A binder for YghW, an uncharacterized protein from Escherichia coli O6:H1, must fit a largely helical surface where aromatic and aliphatic side chains lie among charges of both signs. The chemical problem is to shield the nonpolar groups from water without burying charges that have no partner. None of these binders has been made or assayed; structures and binding effects alike are predictions.

The target sequence is: MNNHFGKGLMAGLKATHADSAVNVTKFCADYKRGFVLGYSHRMYEKTGDRQLSAWEAGILTRRYGLDKEMVMDFFRENNSCSTLRFFMAGYRLEN

The starting design, an 88-residue minibinder, is: MSEEEAKEILERLYRFLLGGKEFKNEEEAKAEFRRLVEKEAEEEGDESEEEREEEVQQLLELYRLFKEGRFEEITAEQFRAMMRLSRR

Predicted structure:
């Protein structure tokens, strides 16, 4: 089996817009996990804003129906600014 | 996704991780990854020696994927190790 995480990651790194929850229902959780992280990283590359990118990752994690534990360990309470706190804020705000 | 698009993305990640640095061989790459992982762990204090060694191995595997152009083979563990080092 090919690496679904890697395929999602590459799609997210390329994406200009996050897909709706309906459009991603056909993909497995590992692909969606990769997409969220790739999209978040692309946002960081474009904006330089680690907190905004973590916040967006939280939003997409909730939107795609993923358990937060699948994604949250990519964000840490460390250094000068917590990215984990922003991830959780996005996750909590998304309906 | 075309192979050209994937190669461009992979080069973006390579440049992001390494700042464009190239190594003469894998021993140099491993030494640099160990230095970076140990520096990050020293600042955060949140990983065992075994966990740090695992991260070094994941980064070395990721480096091999970059060099070989194997863009869809990046694993979550490799990407996590990279993201941990990219924090500022």
């Amino acid at each position: 089996m090919n690496n679904h995480f890697g395929k999602g990651l590459m799609a997210g790194l390329k994406a200009t817009h996050a897909d709706s929850a309906v459009n991603v229902t056909k993909f497995c959780a590992d692909y969606k996990r990769g997409f969220v992280l790739g999209y978040s990283h692309r946002m960081y590359e474009k904006t330089g804003d680690r907190q905004l990118s973590a916040w967006e990752a939280g939003i997409l994690t909730r939107r795609y129906g993923l358990d937060k534990e699948m994604v949250m360990d990519f964000f840490r309470e460390n250094n000068s600014c917590s990215t984990l706190r922003f991830f959780m804020a996005g996750y909590r705000l998304e309906n | 996704m075309s192979e050209e698009e994937a190669k461009e993305i992979l080069e973006r990640l390579y440049r992001f991780l390494l700042g464009g640095k190239e190594f003469k061989n894998e021993e140099e790459a491993k030494a640099e990854f160990r230095r970076l992982v140990e520096k990050e762990a020293e600042e955060e204090g949140d990983e065992s020696e075994e966990e740090r060694e695992e991260e070094v191995q994941q980064l070395l595997e990721l480096y091999r994927l970059f060099k070989e152009g194997r863009f869809e083979e990046i694993t979550a563990e490799q990407f996590r190790a990279m993201m941990r080092l990219s924090r500022r």

Each variant is compared with the parent sequence, the best design up to that point. All changes are in the binder.

## Variant 1: position 75

Changing threonine 75 to serine is predicted to be tolerated, without benefit, and is not retained. Either loop residue only grazes target Asn3 and Phe5, so the threonine methyl group appears dispensable.

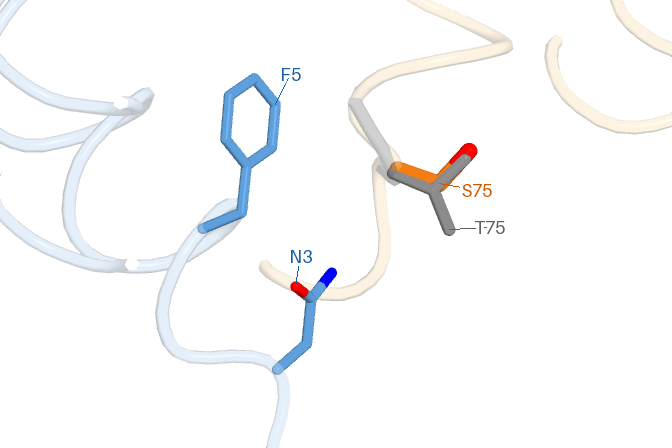
Threonine 75 to serine beside target Asn3 and Phe5, with the old side chain gray, the new one orange and target residues blue. Here and below, any dashes link polar atoms that lie close in one sampled model; the text goes by what most predictions agree on, which may be fewer bonds.

## Variant 2: positions 7, 44 and 75

Together, lysine 7 to arginine, glutamate 44 to lysine and threonine 75 to serine are expected to reduce affinity. Position 7 makes no lasting target contact, and position 75 stays marginal. In helix 2, Lys44 leaves target Asn78 for Asn79 and a salt bridge with Glu77, but packing on target Met10 and Lys14 is lost elsewhere, perhaps outweighing that gain.

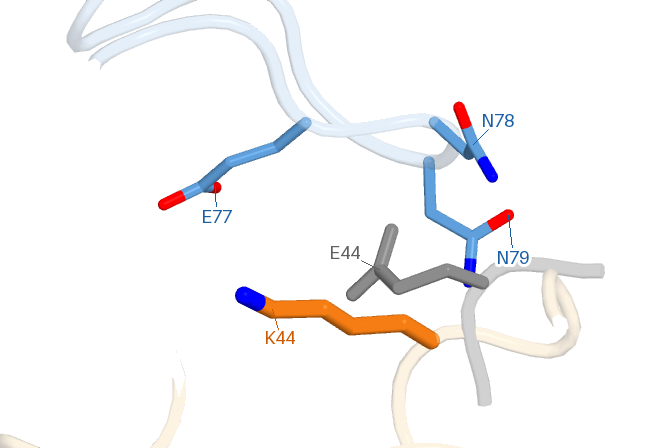
Glutamate 44 to lysine, with target Glu77, Asn78 and Asn79.

## Variant 3: positions 1, 73 and 74

The combination of methionine 1 to phenylalanine, glutamate 73 to asparagine and isoleucine 74 to phenylalanine scores far below the parent sequence. The original loop residues contact target Asn3, Leu9, Met10 and Lys14. The variant cannot be placed reliably, so its contacts offer no explanation.

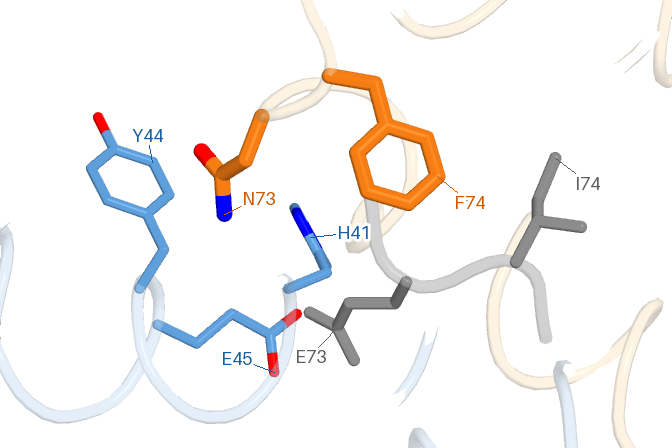
Isoleucine 74 to phenylalanine and glutamate 73 to asparagine near target His41, Tyr44 and Glu45, with the old binder overlaid on the new pose.

## Variant 4: positions 74 and 83

Pairing isoleucine 74 to tyrosine with methionine 83 to phenylalanine is strongly disfavored by the calculation. Position 83 still meets target Phe74, but the binder shifts, and position 74 loses target Leu9 while its backbone hydrogen bond moves from target Asn3 to Gly6. A ring may fit poorly where branched isoleucine sits, although neither change is tested alone.

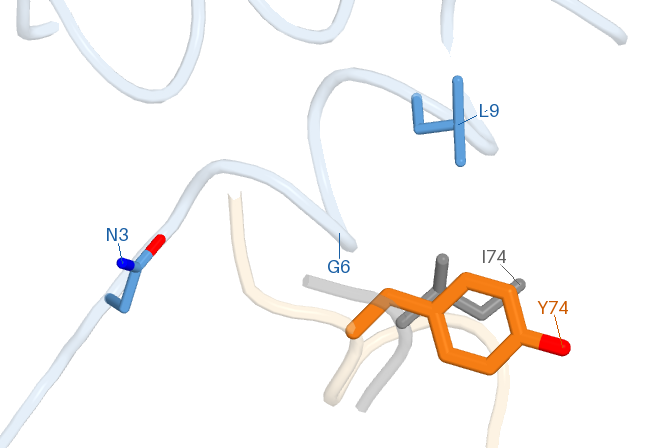
Isoleucine 74 to tyrosine, with target Asn3, Gly6 and Leu9.

## Variant 5: positions 84 and 87

Arginine 84 to serine with arginine 87 to tyrosine is predicted to be damaging. Both helix 4 arginines lie near target Arg76, so replacing them should relieve repulsion. However, the binder shifts, and Ser84 and Tyr87 merely brush target Glu77 and Arg50, respectively, apparently contributing little.

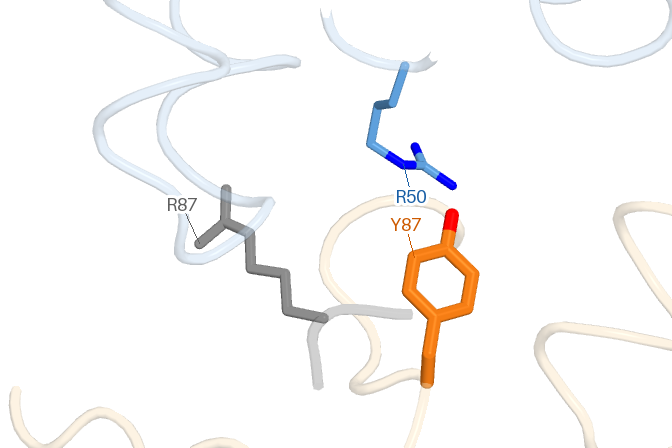
Arginine 87 to tyrosine near target Arg50, with the old binder overlaid on the new pose.

## Variant 6: positions 75 and 76

Threonine 75 to serine with alanine 76 to phenylalanine is expected to enhance affinity, and both enter the parent sequence. In helix 4, Ala76 reaches only target Phe5, whereas Phe76 also meets target Arg33, Met70 and Phe74 as the binder repositions. Since the serine alone is neutral, the gain probably comes from the ring covering a largely nonpolar patch beyond a methyl group's reach.

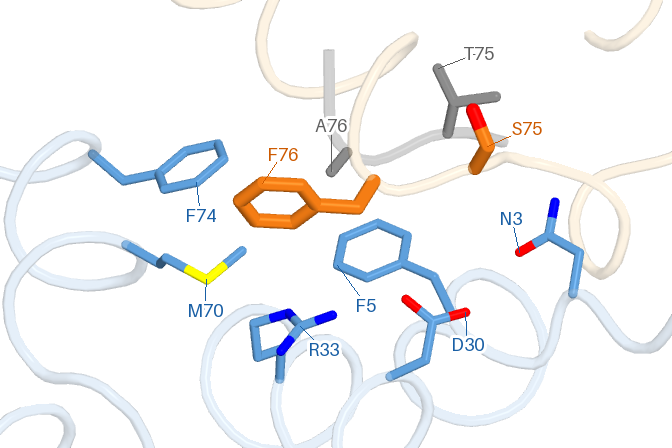
Alanine 76 to phenylalanine and threonine 75 to serine, with target Phe5, Arg33, Met70 and Phe74.

## Variant 7: position 79

Phenylalanine 79 to tyrosine scores level with the parent sequence and is not kept. This helix 4 ring retains target Phe5, Leu37 and Phe74 and adds Leu9, but its hydroxyl finds no evident hydrogen-bond partner on the target.

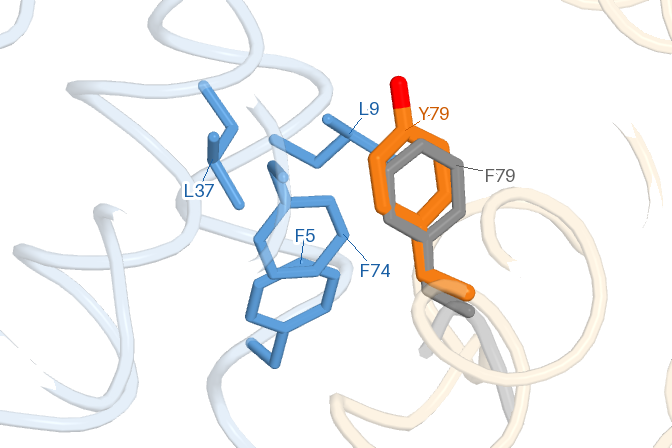
Phenylalanine 79 to tyrosine among target Phe5, Leu9, Leu37 and Phe74.

## Variant 8: positions 6 and 88

A large reduction in affinity is expected from alanine 6 to valine with arginine 88 to asparagine. The local contacts do not explain it: Val6 adds target Met10 to Leu13 and Lys14, and terminal Asn88 hydrogen-bonds to target Asn78. Nearby losses in helix 1 may matter more, including the salt bridge from binder Glu3 to target Lys14.

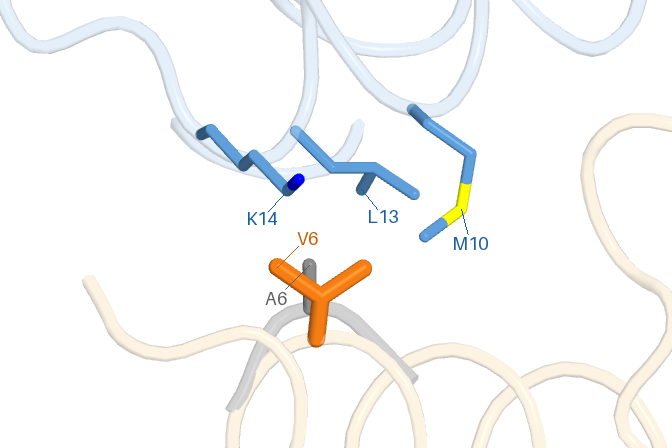
Alanine 6 to valine, with target Met10, Leu13 and Lys14.

## Variant 9: position 72

Glutamate 72 to tryptophan is predicted to be severely damaging. This loop position still lies against target Lys7 and Met10, but its backbone hydrogen bond switches from Lys7 to Asn3. The binder moves, and its Glu3 and Ala6 release target Lys14, suggesting that the bulky indole disturbs the wider fit.

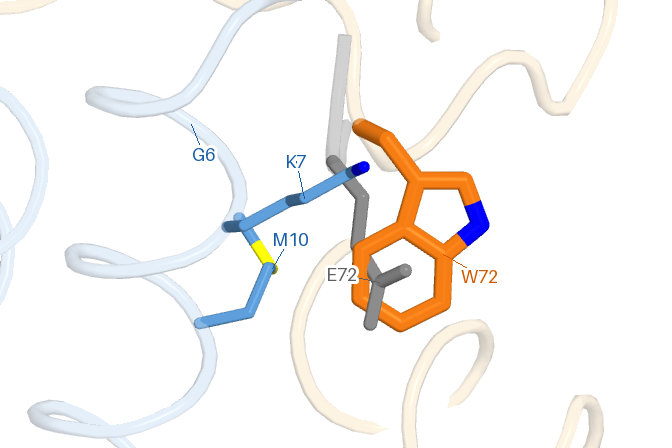
Glutamate 72 to tryptophan, with target Gly6, Lys7 and Met10.

## Variant 10: position 1

Methionine 1 to glycine is favored by the calculation and carried forward. The terminal methionine rests on target Lys14 and Arg42, which glycine hardly reaches. Binder Glu5 now forms a salt bridge with target Arg42, so removing the nonpolar side chain plausibly makes room for a better-matched partner.

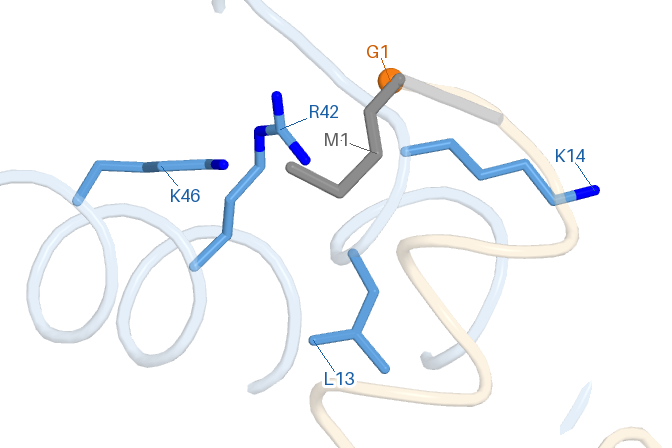
Methionine 1 to glycine, with target Leu13, Lys14, Arg42 and Lys46.

## Variant 11: position 13

Leucine 13 to isoleucine scores below the parent sequence. Both isomers contact target His41 from helix 1, leaving no clear local cause. Elsewhere, contacts both form and break, with binder Arg80 losing its salt bridge to target Asp73.

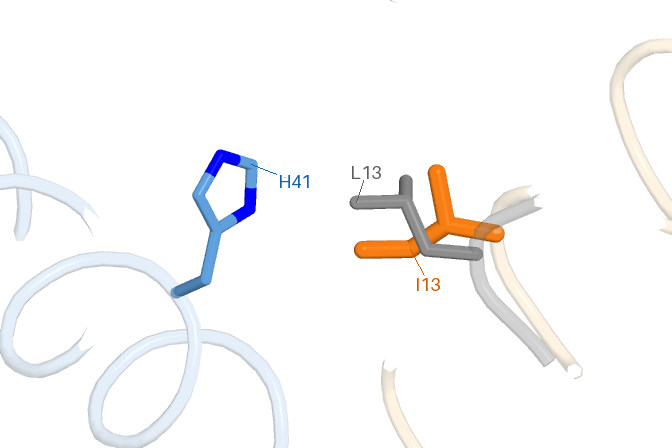
Leucine 13 to isoleucine against target His41.

## Variant 12: positions 43 and 66

Glutamate 43 to leucine with phenylalanine 66 to isoleucine is predicted to be tolerated, and the parent sequence stands. Neither original residue, in helices 2 and 3 respectively, holds a target contact, and Leu43 only skims target Asn78, consistent with peripheral roles.

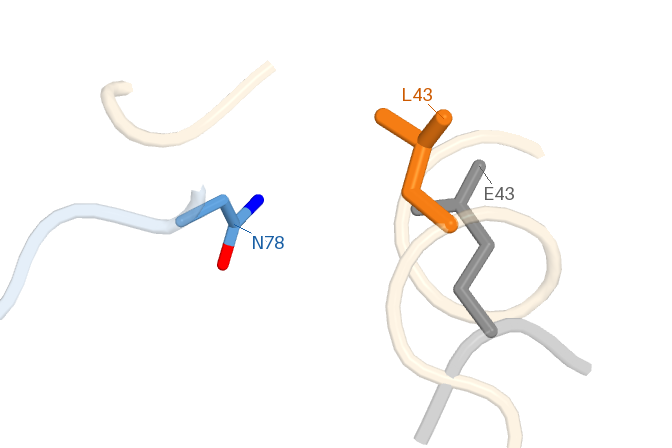
Glutamate 43 to leucine near target Asn78.

## Variant 13: positions 43, 73 and 79

Combining glutamate 43 to leucine, glutamate 73 to asparagine and phenylalanine 79 to tyrosine is predicted to be slightly advantageous, and all three are retained. Leu43 lightly touches target Asn78, Asn73 preserves the backbone hydrogen bond to target Asn3, and Tyr79 keeps the same nonpolar neighbors. These nearly unchanged contacts do not reveal which change helps.

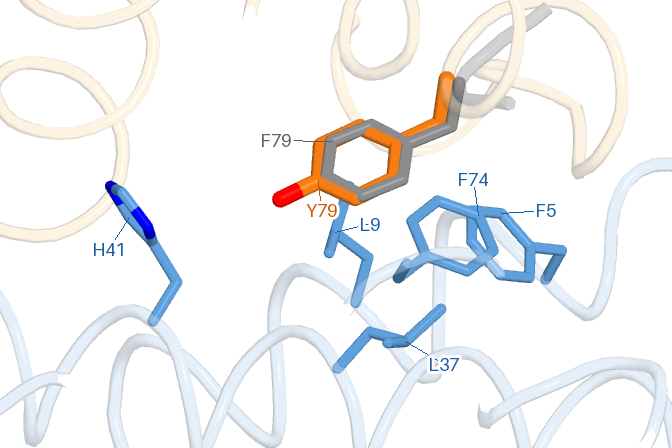
Phenylalanine 79 to tyrosine, with target Phe5, Leu9, Leu37, His41 and Phe74.

## Variant 14: positions 6, 10 and 76

Alanine 6 to valine, leucine 10 to phenylalanine and phenylalanine 76 to alanine together score far below the parent sequence. Val6 loses target Leu13, Phe10 trades target Leu9 and Leu13 for Met10, and Ala76 retains only target Phe5. Both crowding along helix 1 and removal of the helix 4 ring could contribute.

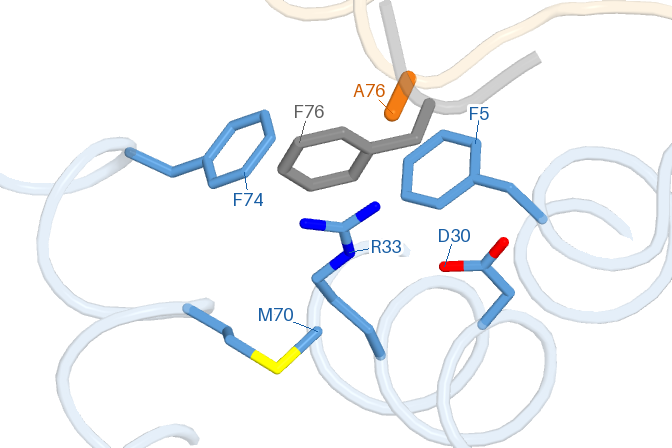
Phenylalanine 76 to alanine, with target Phe5, Arg33, Met70 and Phe74.

## Variant 15: positions 13 and 25

Leucine 13 to isoleucine with asparagine 25 to threonine is expected to leave affinity about unchanged, and neither is adopted. Ile13 keeps the contact with target His41, while loop position 25 stays off the interface. The penalty in variant 11 therefore seems to depend on the surrounding sequence.

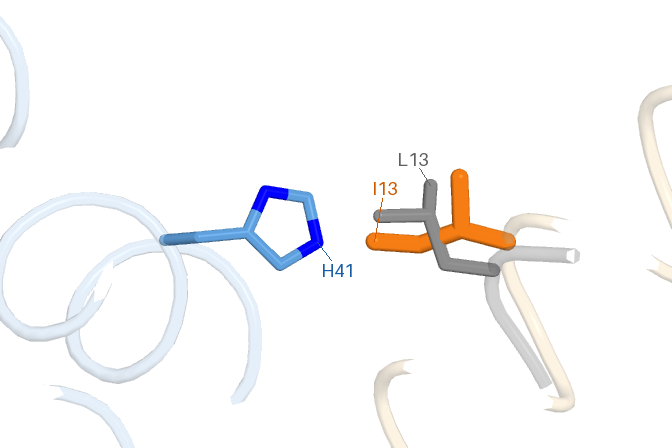
Leucine 13 to isoleucine beside target His41.

## Variant 16: positions 73, 75 and 76

Changing asparagine 73 to glutamate, serine 75 to threonine and phenylalanine 76 to alanine is disfavored by the calculation. Position 73 loses its hydrogen bond to target Asn3, position 75 remains marginal, and Ala76 gives up target Arg33, Met70 and Phe74. This agrees with a role for the ring, without isolating it.

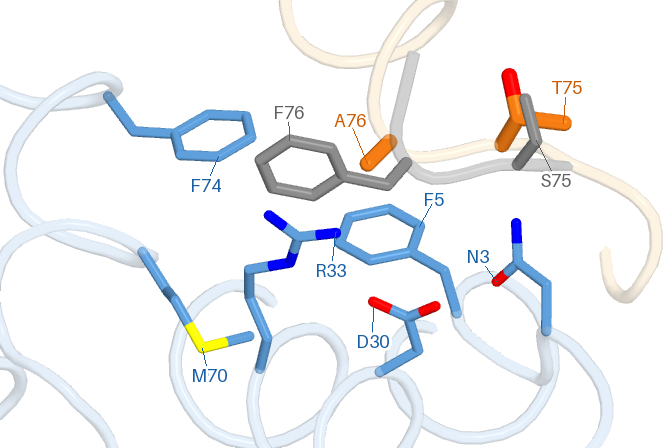
Phenylalanine 76 to alanine and serine 75 to threonine, with target Phe5, Arg33, Met70 and Phe74.

## Variant 17: positions 10, 72 and 74

Leucine 10 to tryptophan, glutamate 72 to asparagine and isoleucine 74 to histidine are jointly expected to reduce affinity greatly. In the parent sequence, Leu10 and Ile74 both cover target Leu9, and Glu72 lies against target Lys7 and Met10. Disrupted aliphatic packing is a possible cause, but no dependable bound arrangement emerges to confirm it.

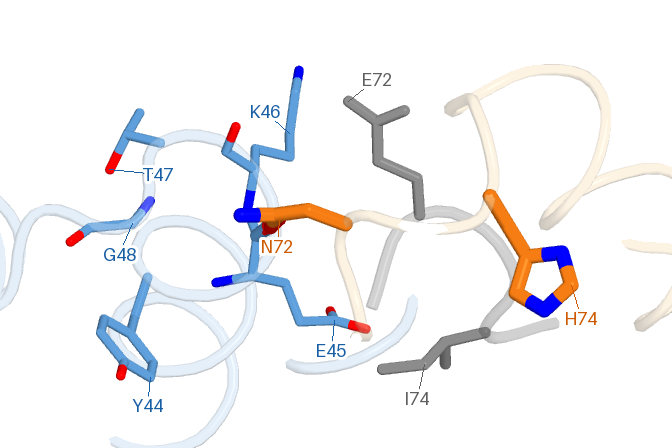
Glutamate 72 to asparagine and isoleucine 74 to histidine near target Tyr44 through Gly48, with the old binder overlaid on the new pose.

## The resulting interface

Variant 13 is the best design overall and scores far above the start, carrying Gly1, Leu43, Asn73, Ser75, Phe76 and Tyr79.

Its sequence is: GSEEEAKEILERLYRFLLGGKEFKNEEEAKAEFRRLVEKEAELEGDESEEEREEEVQQLLELYRLFKEGRFENISFEQYRAMMRLSRR

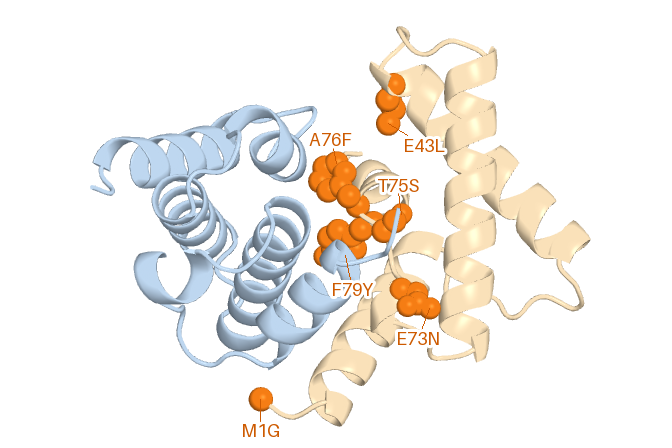
The final complex, with the target pale blue, the binder pale orange and side chains that differ from the start as orange spheres.

The predictions favor a nonpolar center bordered by complementary charges. In binder helix 4, phenylalanine at 76 spans target Phe5, Arg33, Met70 and Phe74, while phenylalanine or tyrosine at 79 covers target Phe5, Leu9, Leu37 and Phe74. Small Ala6 and aliphatic Ile9, Leu10 and Ile74 of the binder suit the target surface formed by Leu9, Met10 and Leu13, and the binder backbone at 73 and 74 hydrogen-bonds to target Asn3 and Gly6.

Around this center, binder Glu3 pairs with target Lys14, and Glu5 with target Arg42 and Lys46, with glycine preferred to methionine at position 1. Binder Arg12 meets target Glu45, and the helix 4 arginines at 80, 84 and 87 converge on target Asp73. The calculations argue against tryptophan at 72 and against replacing Arg84 and Arg87 together with neutral residues. Less certainly, because these changes occur only in combinations, they also disfavor added bulk at 6 or 10 and rings at 74.